The starting design was an 89-residue minibinder against the spermatogenesis-associated protein 6 N-terminal domain-containing protein of Schistocephalus solidus. All structures and effects described here were computed, and none was measured.

Target sequence: MPALKFEGTLILKRLFPVDTYLNYRDDVCVFINIFDTVKLSKLSEPTFPLEIHEIFSFEKVFYDASSSYDLCRKLEDIPVTIELRQVTDCHRGGSLLAYFDGNARDLFDPCPVFCSTLGTNRELLMRSNKSSSPRLEFSTSTKIVPYVPSPPVNSVCSSVT

Starting binder sequence: GEIVFTEEEKKKFEKVLEELIEEAEKKGKKRLILLLEELLRQLRNGKITPRNIDINGNFSDDDFGDDSDPSTFIEKIFSELREVAERIR

Backbone model:
């Protein structure tokens, strides 16, 4: 049975806090964990709305998906974590300011087709210990393709992940 | 993945990450320190496997300070992590 590959891009745009109390002017950074893969945004000053405007690409091969519909269903079981952290000398991994926990199907909102689809601009709510929840503005692009193991590597054409 | 590090592999991977963190600290690479510390935290919590080491993209010359070729520094880090990861397979 042929495997299927899911390719998803996450475009982070702006992060809006309604009422965020930051005692420090240290830089902030967004952490994204999808498909057990960690990616970080650039560091930026803690000036809100935070202007991120970065694209993060993820992919995963599903060896047991019987169809693109089945692949989309399997995405429900794949956790997504997005965190806003502040870089401080006290915590080299950063201090957590806000977080989002969800699943890949809800985040990417894929169409079960064998071609690229573009999602609309959306917002998600992040949880925080502060008085209000930050909102993260984003969009996604998805692609589902049959996955065939490559023959010996000799392609010079546009292979990008 | 379904493959789990042995305790010896985990300790070796931790040592590589700690050494890379020390190098990044000496060079003032704040964003790189954040990434390496997160990878170390995930390794200690049993969440990271060799297939999950993908730290490409979204780095720029500014993230690496005085390095004239940040892609070479990133490639060195990835190579060291991949060497540890390949021993699981």
């Amino acid at each position: 049975m042929p495997a299927l590959k899911f390719e998803g891009t996450l475009i982070l745009k702006r992060l809006f806090p309604v009422d965020t109390y930051l005692n420090y002017r240290d830089d902030v950074c967004v952490f994204i964990n999808i498909f057990d893969t960690v990616k970080l945004s650039k560091l930026s000053e803690p000036t809100f709305p935070l202007e991120i405007h970065e694209i993060f690409s993820f992919e995963k091969v599903f060896y047991d998906a019987s169809s693109s519909y089945d692949l989309c269903r399997k995405l429900e079981d794949i956790p997504v974590t997005i965190e806003l952290r502040q870089v401080t000398d006290c915590h080299r991994g950063g201090s957590l300011l806000a977080y989002f926990d969800g699943n890949a199907r809800d985040l990417f909102d894929p169409c079960p087709v064998f071609c690229s689809t573009l999602g609309t601009n959306r917002e998600l709510l992040m949880r925080s210990n502060k008085s209000s929840s930050p909102r993260l503005e984003f969009s996604t692009s998805t692609k589902i393709v049959p996955y065939v193991p490559s023959p010996p590597v000799n392609s010079v054409c546009s292979s990008v992940t | 993945g379904e493959i789990v590090f042995t305790e010896e592999e985990k300790k070796k991977f931790e040592k590589v990450l700690e050494e890379l963190i020390e190098e990044a600290e000496k060079k003032g690479k704040k964003r790189l320190i954040l990434l390496l510390e997160e990878l170390l935290r995930q390794l200690r919590n049993g969440k990271i496997t060799p297939r999950n080491i993908d730290i490409n993209g979204n780095f720029s010359d500014d993230d690496f300070g005085d390095d004239s070729d940040p892609s070479t520094f990133i490639e060195k880090i990835f190579s060291e992590l991949r060497e540890v990861a390949e021993r699981i397979r």

Binder helix 2 lay against target strands and their adjoining loops. L34 packed against target C29, F31, V87 and G93, L35 against target L40, and K30 against target L43, while R31 hydrogen-bonded to the backbone of target L40 and S41. E37, along with E25 of helix 1, formed salt bridges with target R92. E38 paired with target R85, which also lay near the like-charged binder R41. In a binder loop, N52, D54 and N58 touched target D36, T37 and F56, respectively.

Each design was made from the best one so far, called the parent. Residues belong to the binder unless marked as the target's.

## Design 1: E37F and N56T

Against the parent, E37F with N56T was predicted to be about equivalent. In helix 2, F37 still lay against target R92 and G93 but gave up the salt bridge, and E25 stopped packing against that arginine. Loop position 56 remained peripheral. Aromatic packing may have offset the lost charge pair. Neither mutation was kept.

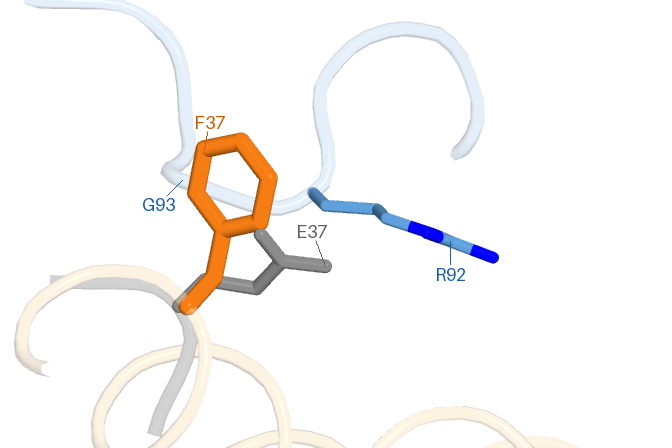
E37F beside target R92 and G93, with the old side chain gray, the new one orange and target residues blue. These views use one predicted model apiece and draw its polar contacts as dashes; a bond that most other predictions lack is treated as absent in the text.

## Design 2: R31W and N52E

R31W with N52E roughly matched the parent in predicted binding. Tryptophan retained packing against target L40 and L43 and the hydrogen bond to the target S41 backbone, suggesting that another large donor could cover much of arginine's role. In the loop, E52 put a negative charge near target D36. The parent was unchanged.

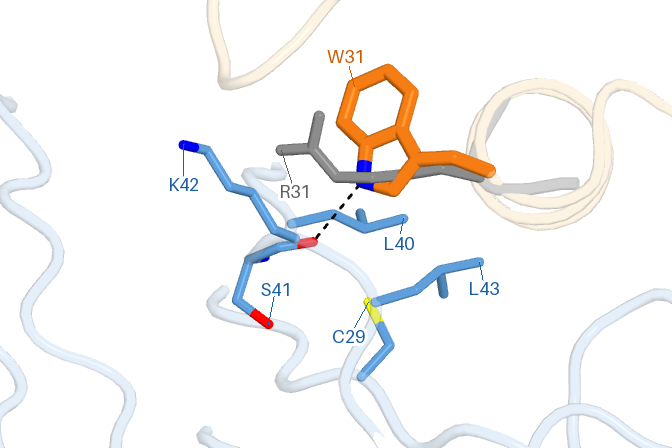
R31W with target C29, L40, S41, K42 and L43.

## Design 3: R31E and L34M

R31E with L34M weakened predicted binding and was dropped. The binder could not be placed reliably, so its new contacts were unknown. Glutamate cannot donate arginine's hydrogen bonds to the target backbone, and methionine may have fitted less well near target C29 and F31. Either helix 2 mutation could have been responsible.

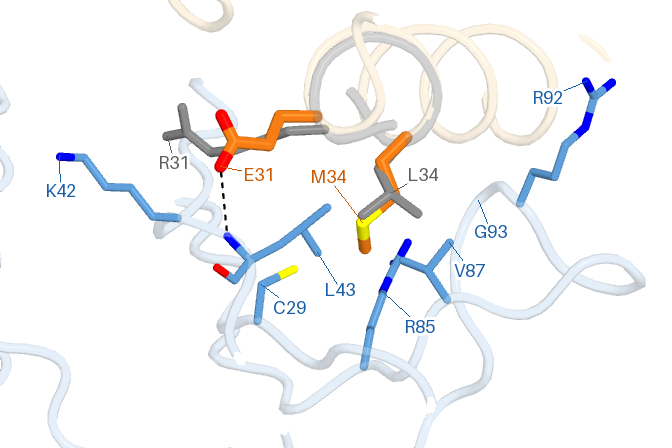
L34M and R31E amid target C29, K42, L43, R85, V87, R92 and G93.

## Design 4: R31K and R41H

R31K with R41H was computed to be affinity-reducing and was not kept. No dependable pose emerged. Histidine should have eased the repulsion between position 41 and target R85, while lysine preserved the charge at 31. Charge alone may have been too little to replace arginine's hydrogen bonding, although the two effects were not separated.

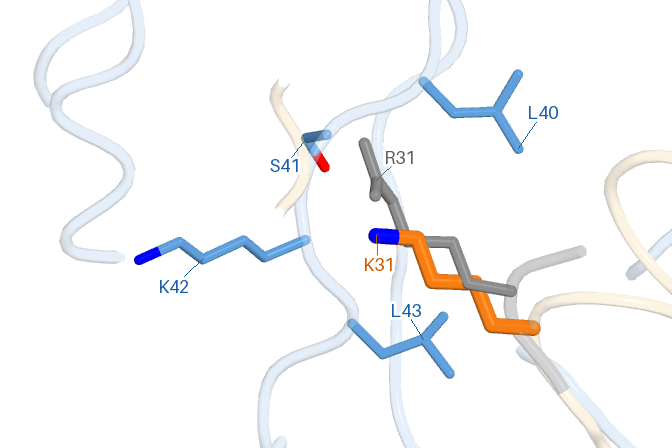
R31K next to target L40, S41, K42 and L43.

## Design 5: R51N and I55N

R51N with I55N made predicted binding stronger. Neither loop residue had previously held a steady target contact. N51 still had none, but N55 grazed target F35, T37 and E59. Its neighbor N56 gained a hydrogen bond to the target D36 backbone, while R31 lost packing against target K42. The altered loop may have settled more readily against the target. Both mutations entered the new parent.

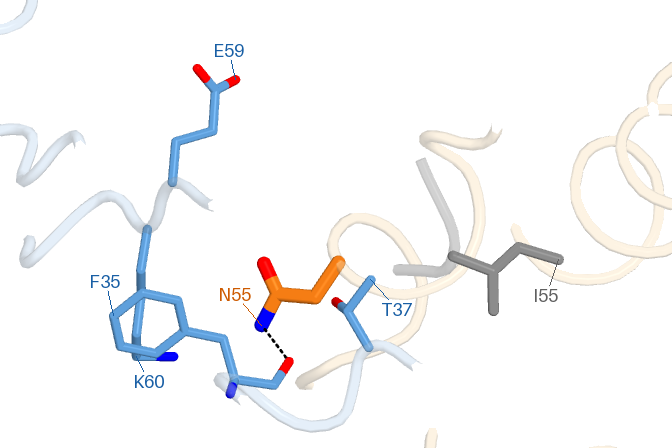
I55N near target F35, T37, E59 and K60, with the old binder overlaid on the new pose.

## Design 6: Q42V and D63E

The Q42V and D63E variant was predicted to lose much affinity and was discarded. In the parent, Q42 of helix 2 lightly touched target N33, D36 and V38, and loop residue D63 formed a salt bridge with target K39. Valine is a poor helix former, and the longer glutamate might have misaligned the bridge, but without a reliable pose both explanations remained conjecture.

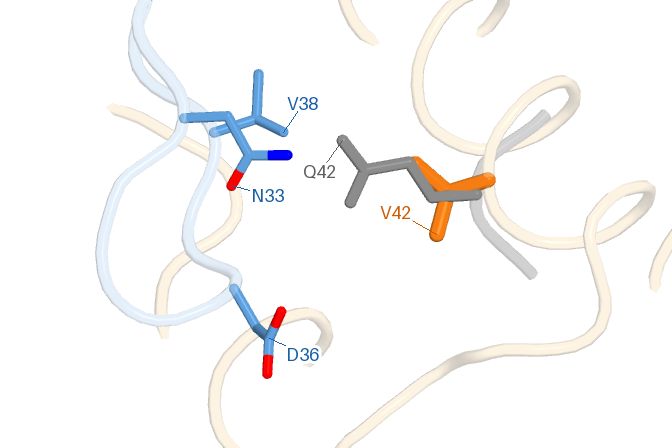
Q42V facing target N33, D36 and V38.

## Design 7: L35M and E38W

Relative to the parent, L35M with E38W was modelled as weaker. In helix 2, M35 reached target V38 as well as L40. W38 kept packing against target F31 and V38 but lost the salt bridge to target R85, and N56 lost its bond to the target D36 backbone. Added bulk apparently did not repay the polar losses, and the parent stood.

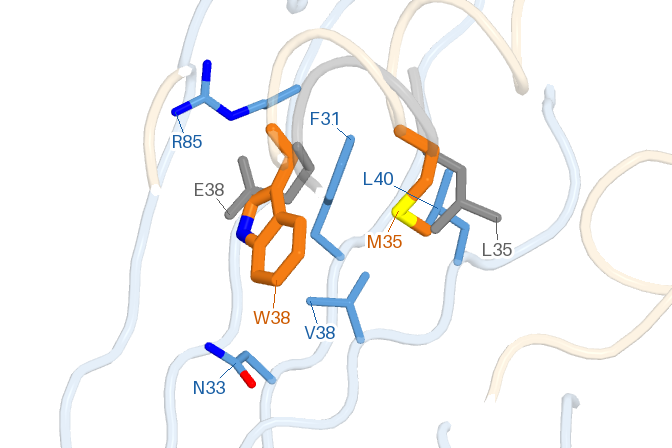
E38W and L35M with target F31, N33, V38, L40 and R85.

## Design 8: R31L and I53L

R31L with I53L fell far short of the parent in predicted binding and was set aside. Its placement on the target was uncertain. A leucine side chain cannot reproduce the bonds from R31 to the backbone of target L40 and S41. I53 had no steady target contact, though replacing it might have reshaped the loop.

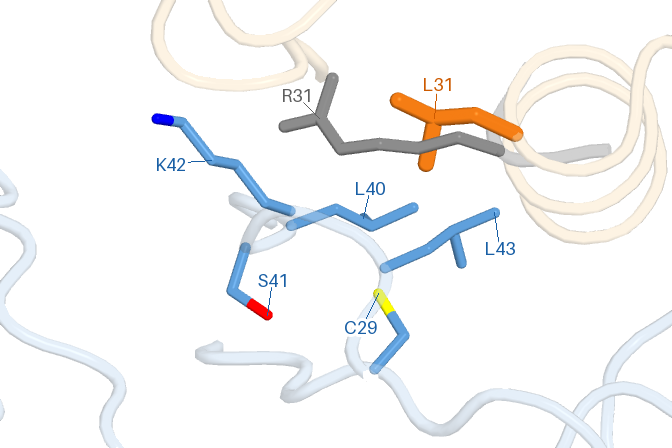
R31L among target C29, L40, S41, K42 and L43.

## Design 9: R31L and N52L

R31L with N52L weakened computed binding. L31 retained only its packing against target L43, and L52 lost the hydrogen bond that N52 made to target D36. The pose shifted: D54 paired with target K39, and N56 left target D36 for target I55 and F56. These new contacts seemingly did not replace the lost ones, and neither mutation was retained.

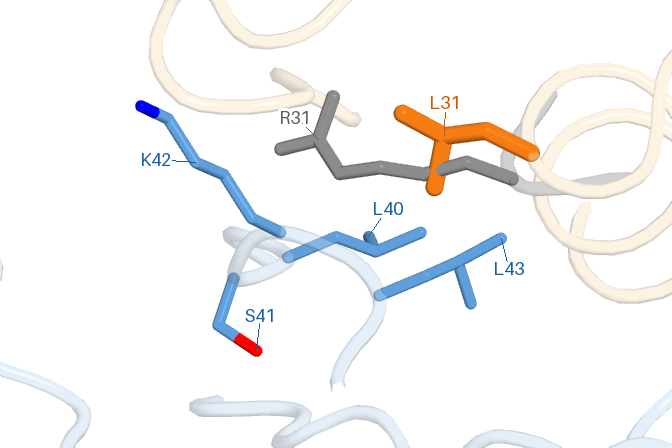
R31L alongside target L40, S41, K42 and L43.

## Design 10: K30L and L39F

K30L with L39F was predicted to be strongly affinity-reducing and was dropped. In the parent, these helix 2 positions rested on target V87 and V38, respectively. Removing a charge at 30 or crowding position 39 could have disturbed the fit, but there was no trustworthy pose to distinguish the possibilities.

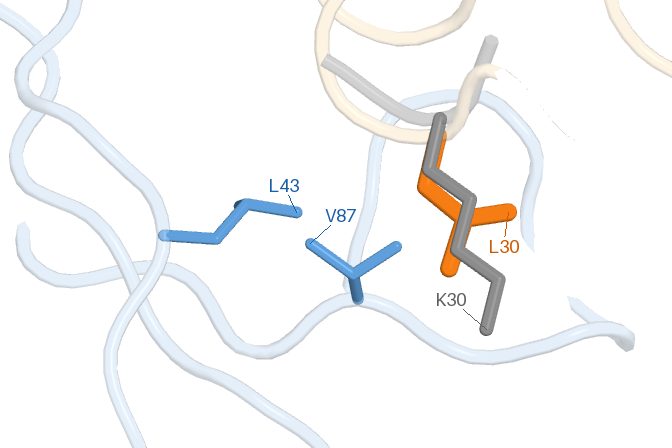
K30L near target L43 and V87.

## Design 11: L35A and G65D

L35A with G65D made little difference to predicted binding. Alanine only brushed target L40, where leucine had packed, and loop position 65 lost a faint contact with target K42. L35 therefore appeared to contribute little, unless G65D compensated for its loss. The parent was retained.

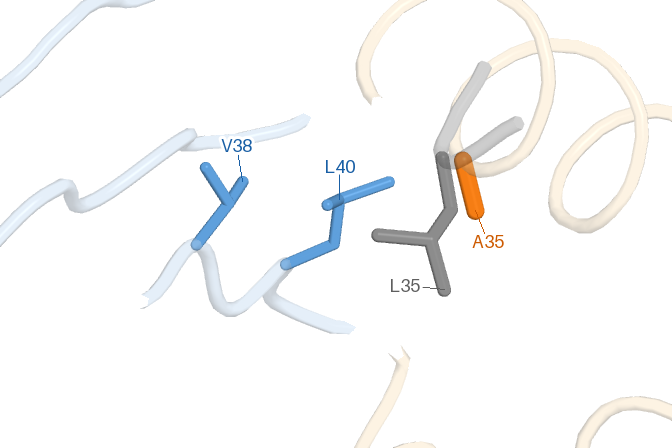
L35A opposite target V38 and L40.

## Design 12: E25Q and L34Q

The E25Q and L34Q variant showed a large computed loss of affinity and was not kept. No reliable complex was obtained. E25Q removed the charge that paired with target R92, and L34Q put a polar amide where leucine had met target C29, F31, V87 and G93. Either loss could plausibly have been costly.

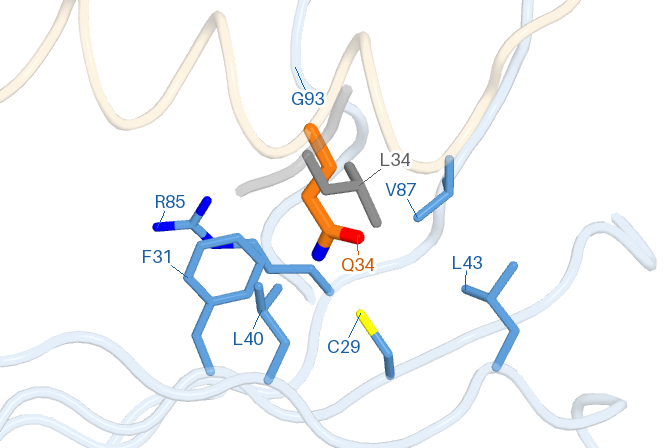
L34Q with target C29, F31, L40, L43, R85, V87 and G93.

## Design 13: E8K and K30R

Compared with the parent, E8K with K30R was predicted to bind far more strongly. Local contacts did not explain this: position 8 in helix 1 stayed off the target, and R30 packed against target V87 as lysine had. In the loop, however, N56 gained packing against target T37, G57 a backbone-to-backbone hydrogen bond with target V38, and N58 packing against target K39. E37 lost its contact with target G93. The benefit may thus have been indirect, and could not be assigned to one mutation. This design became the parent.

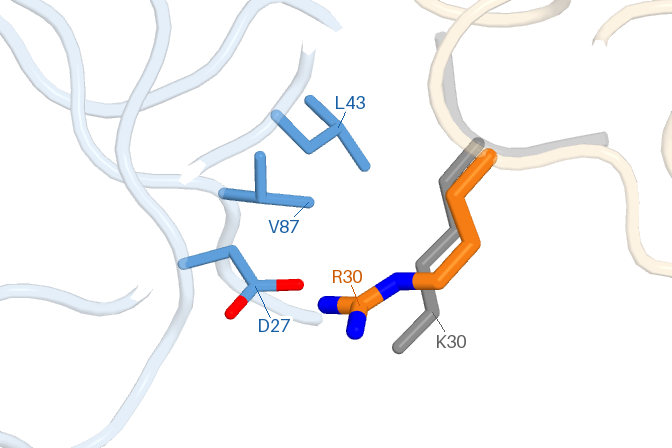
K30R beside target D27, L43 and V87.

## Design 14: N52L and S71L

N52L with S71L greatly underperformed the parent in modelled binding and was discarded. Position 52 only skimmed the target before and after, and position 71 in helix 3 held no steady contact. The pose nevertheless shifted. Target L40 exchanged its contact with binder R31 for one with binder L34, while Q42 and K47 lost packing against target V38 and D36, respectively. This rearrangement may have caused the decline.

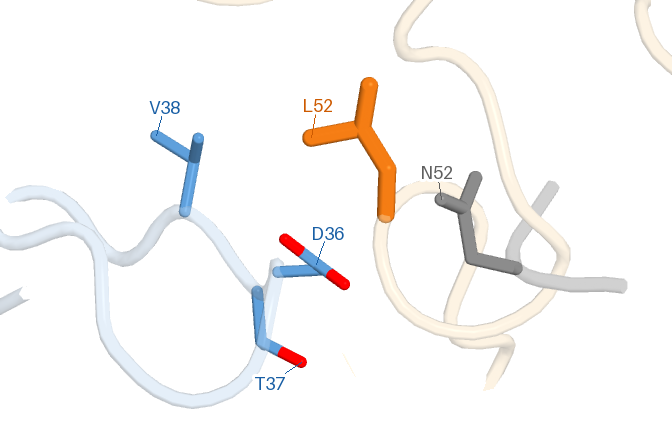
N52L near target D36, T37 and V38, with the old binder superimposed on the new pose.

## Design 15: L35F and D69E

L35F with D69E weakened predicted binding and was not carried forward. F35 reached target V38 in addition to L40, and position 69 in helix 3 stayed out of the interface. N52 gained packing against target D36, and N55 bonded to the target F35 backbone. However, R31, Q42 and K47 lost packing against target L40, V38 and D36, respectively, perhaps because the larger ring displaced them.

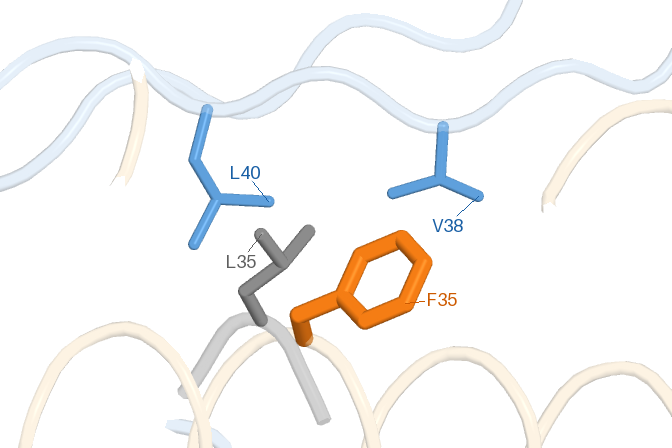
L35F next to target V38 and L40.

## Design 16: N52L and F64K

N52L with F64K was computed to be sharply affinity-reducing, so the parent stood. L52 packed against target D36 and helix 2 gained some packing, but G57 lost its backbone bond to target V38, and the Q42 and K47 packing disappeared. Position 64 had no steady target contact in either form, so any effect there may have come through loop shape.

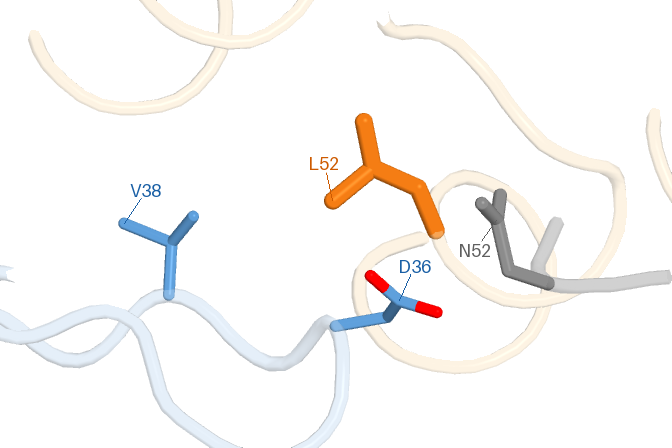
N52L with target D36 and V38, the old binder being laid over the new pose.

## Design 17: N56S and F59E

N56S with F59E made predicted binding far weaker and was dropped. N56 had hydrogen-bonded to the backbone of target D36 and V38, whereas serine, probably too short to do so, only grazed target T37 and V38. R31, Q42 and K47 also lost packing. A new salt bridge from loop residue E59 to target K39 and added packing elsewhere evidently did not compensate.

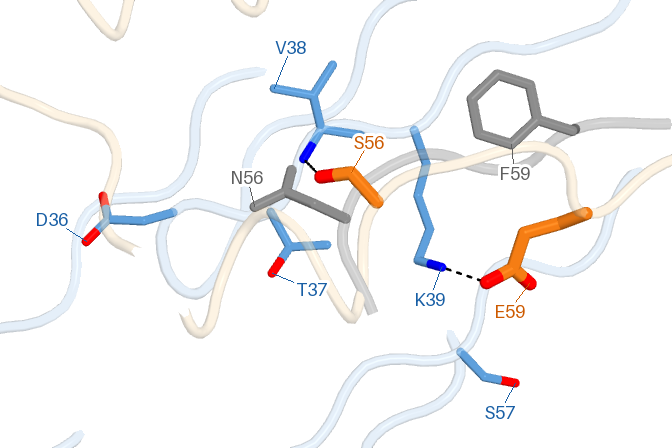
N56S and F59E with target D36, T37, V38, K39 and S57.

## Design 18: N56S and D62K

The N56S and D62K variant was predicted to lose affinity heavily and was not kept. Serine again lacked asparagine's bonds to the target backbone. The G57 backbone bond and the Q42 and K47 packing were also lost, although L34 and E37 gained contacts. Loop position 62 remained off the target. The repeated decline pointed to N56S, though it was never tested alone.

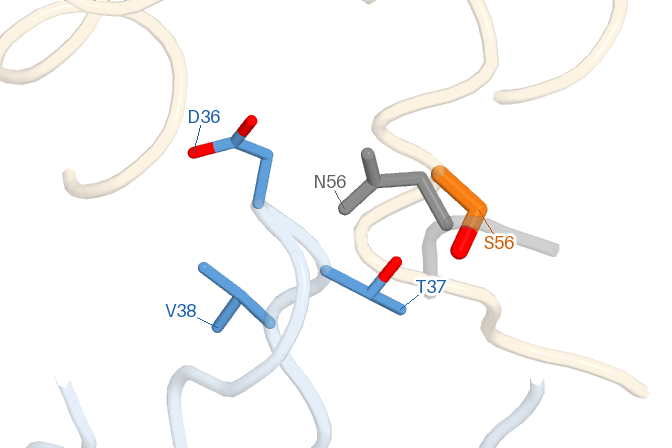
N56S beside target D36, T37 and V38.

## The best design

Design 13 was the best overall, carrying E8K, K30R, R51N and I55N. Its predicted binding was far better than that of the start, and its interface was modelled with confidence.

Final binder sequence: GEIVFTEKEKKKFEKVLEELIEEAEKKGKRRLILLLEELLRQLRNGKITPNNIDNNGNFSDDDFGDDSDPSTFIEKIFSELREVAERIR

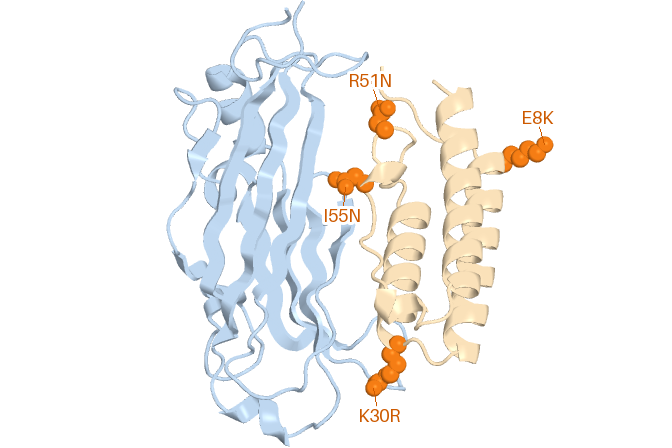
The whole final complex, with the target pale blue, the binder pale orange and side chains that differ from the start as orange spheres.

## What the predictions favored

The predictions favored a helix with a hydrophobic center and polar flanks. Leucine at 34 covered target C29, F31, V87 and G93, acidic residues at 25 and 37 paired with target R92, and E38 paired with target R85. Position 31 appeared to need a large hydrogen-bond donor, arginine or tryptophan, for the backbone around target S41. Arginine at 30 lay against target V87 and was favored together with K8. Phenylalanine at 37 and alanine at 35 were tolerated in the pairs tested.

They also favored a polar loop running along target D36 to L40. N55, N56 and N58 supplied hydrogen bonds there, G57 bonded backbone to backbone with target V38, and Q42 and K47 packed against the same stretch.

Since all mutations came in pairs, the substitutions to avoid remained inferences. Predicted binding fell in designs with glutamate, lysine or leucine at 31, methionine or glutamine at 34, methionine or phenylalanine at 35, tryptophan at 38, leucine at 52, or serine at 56. Overall, the predictions favored preserving hydrogen bonds to this target's exposed backbone over adding hydrophobic bulk or an extra salt bridge.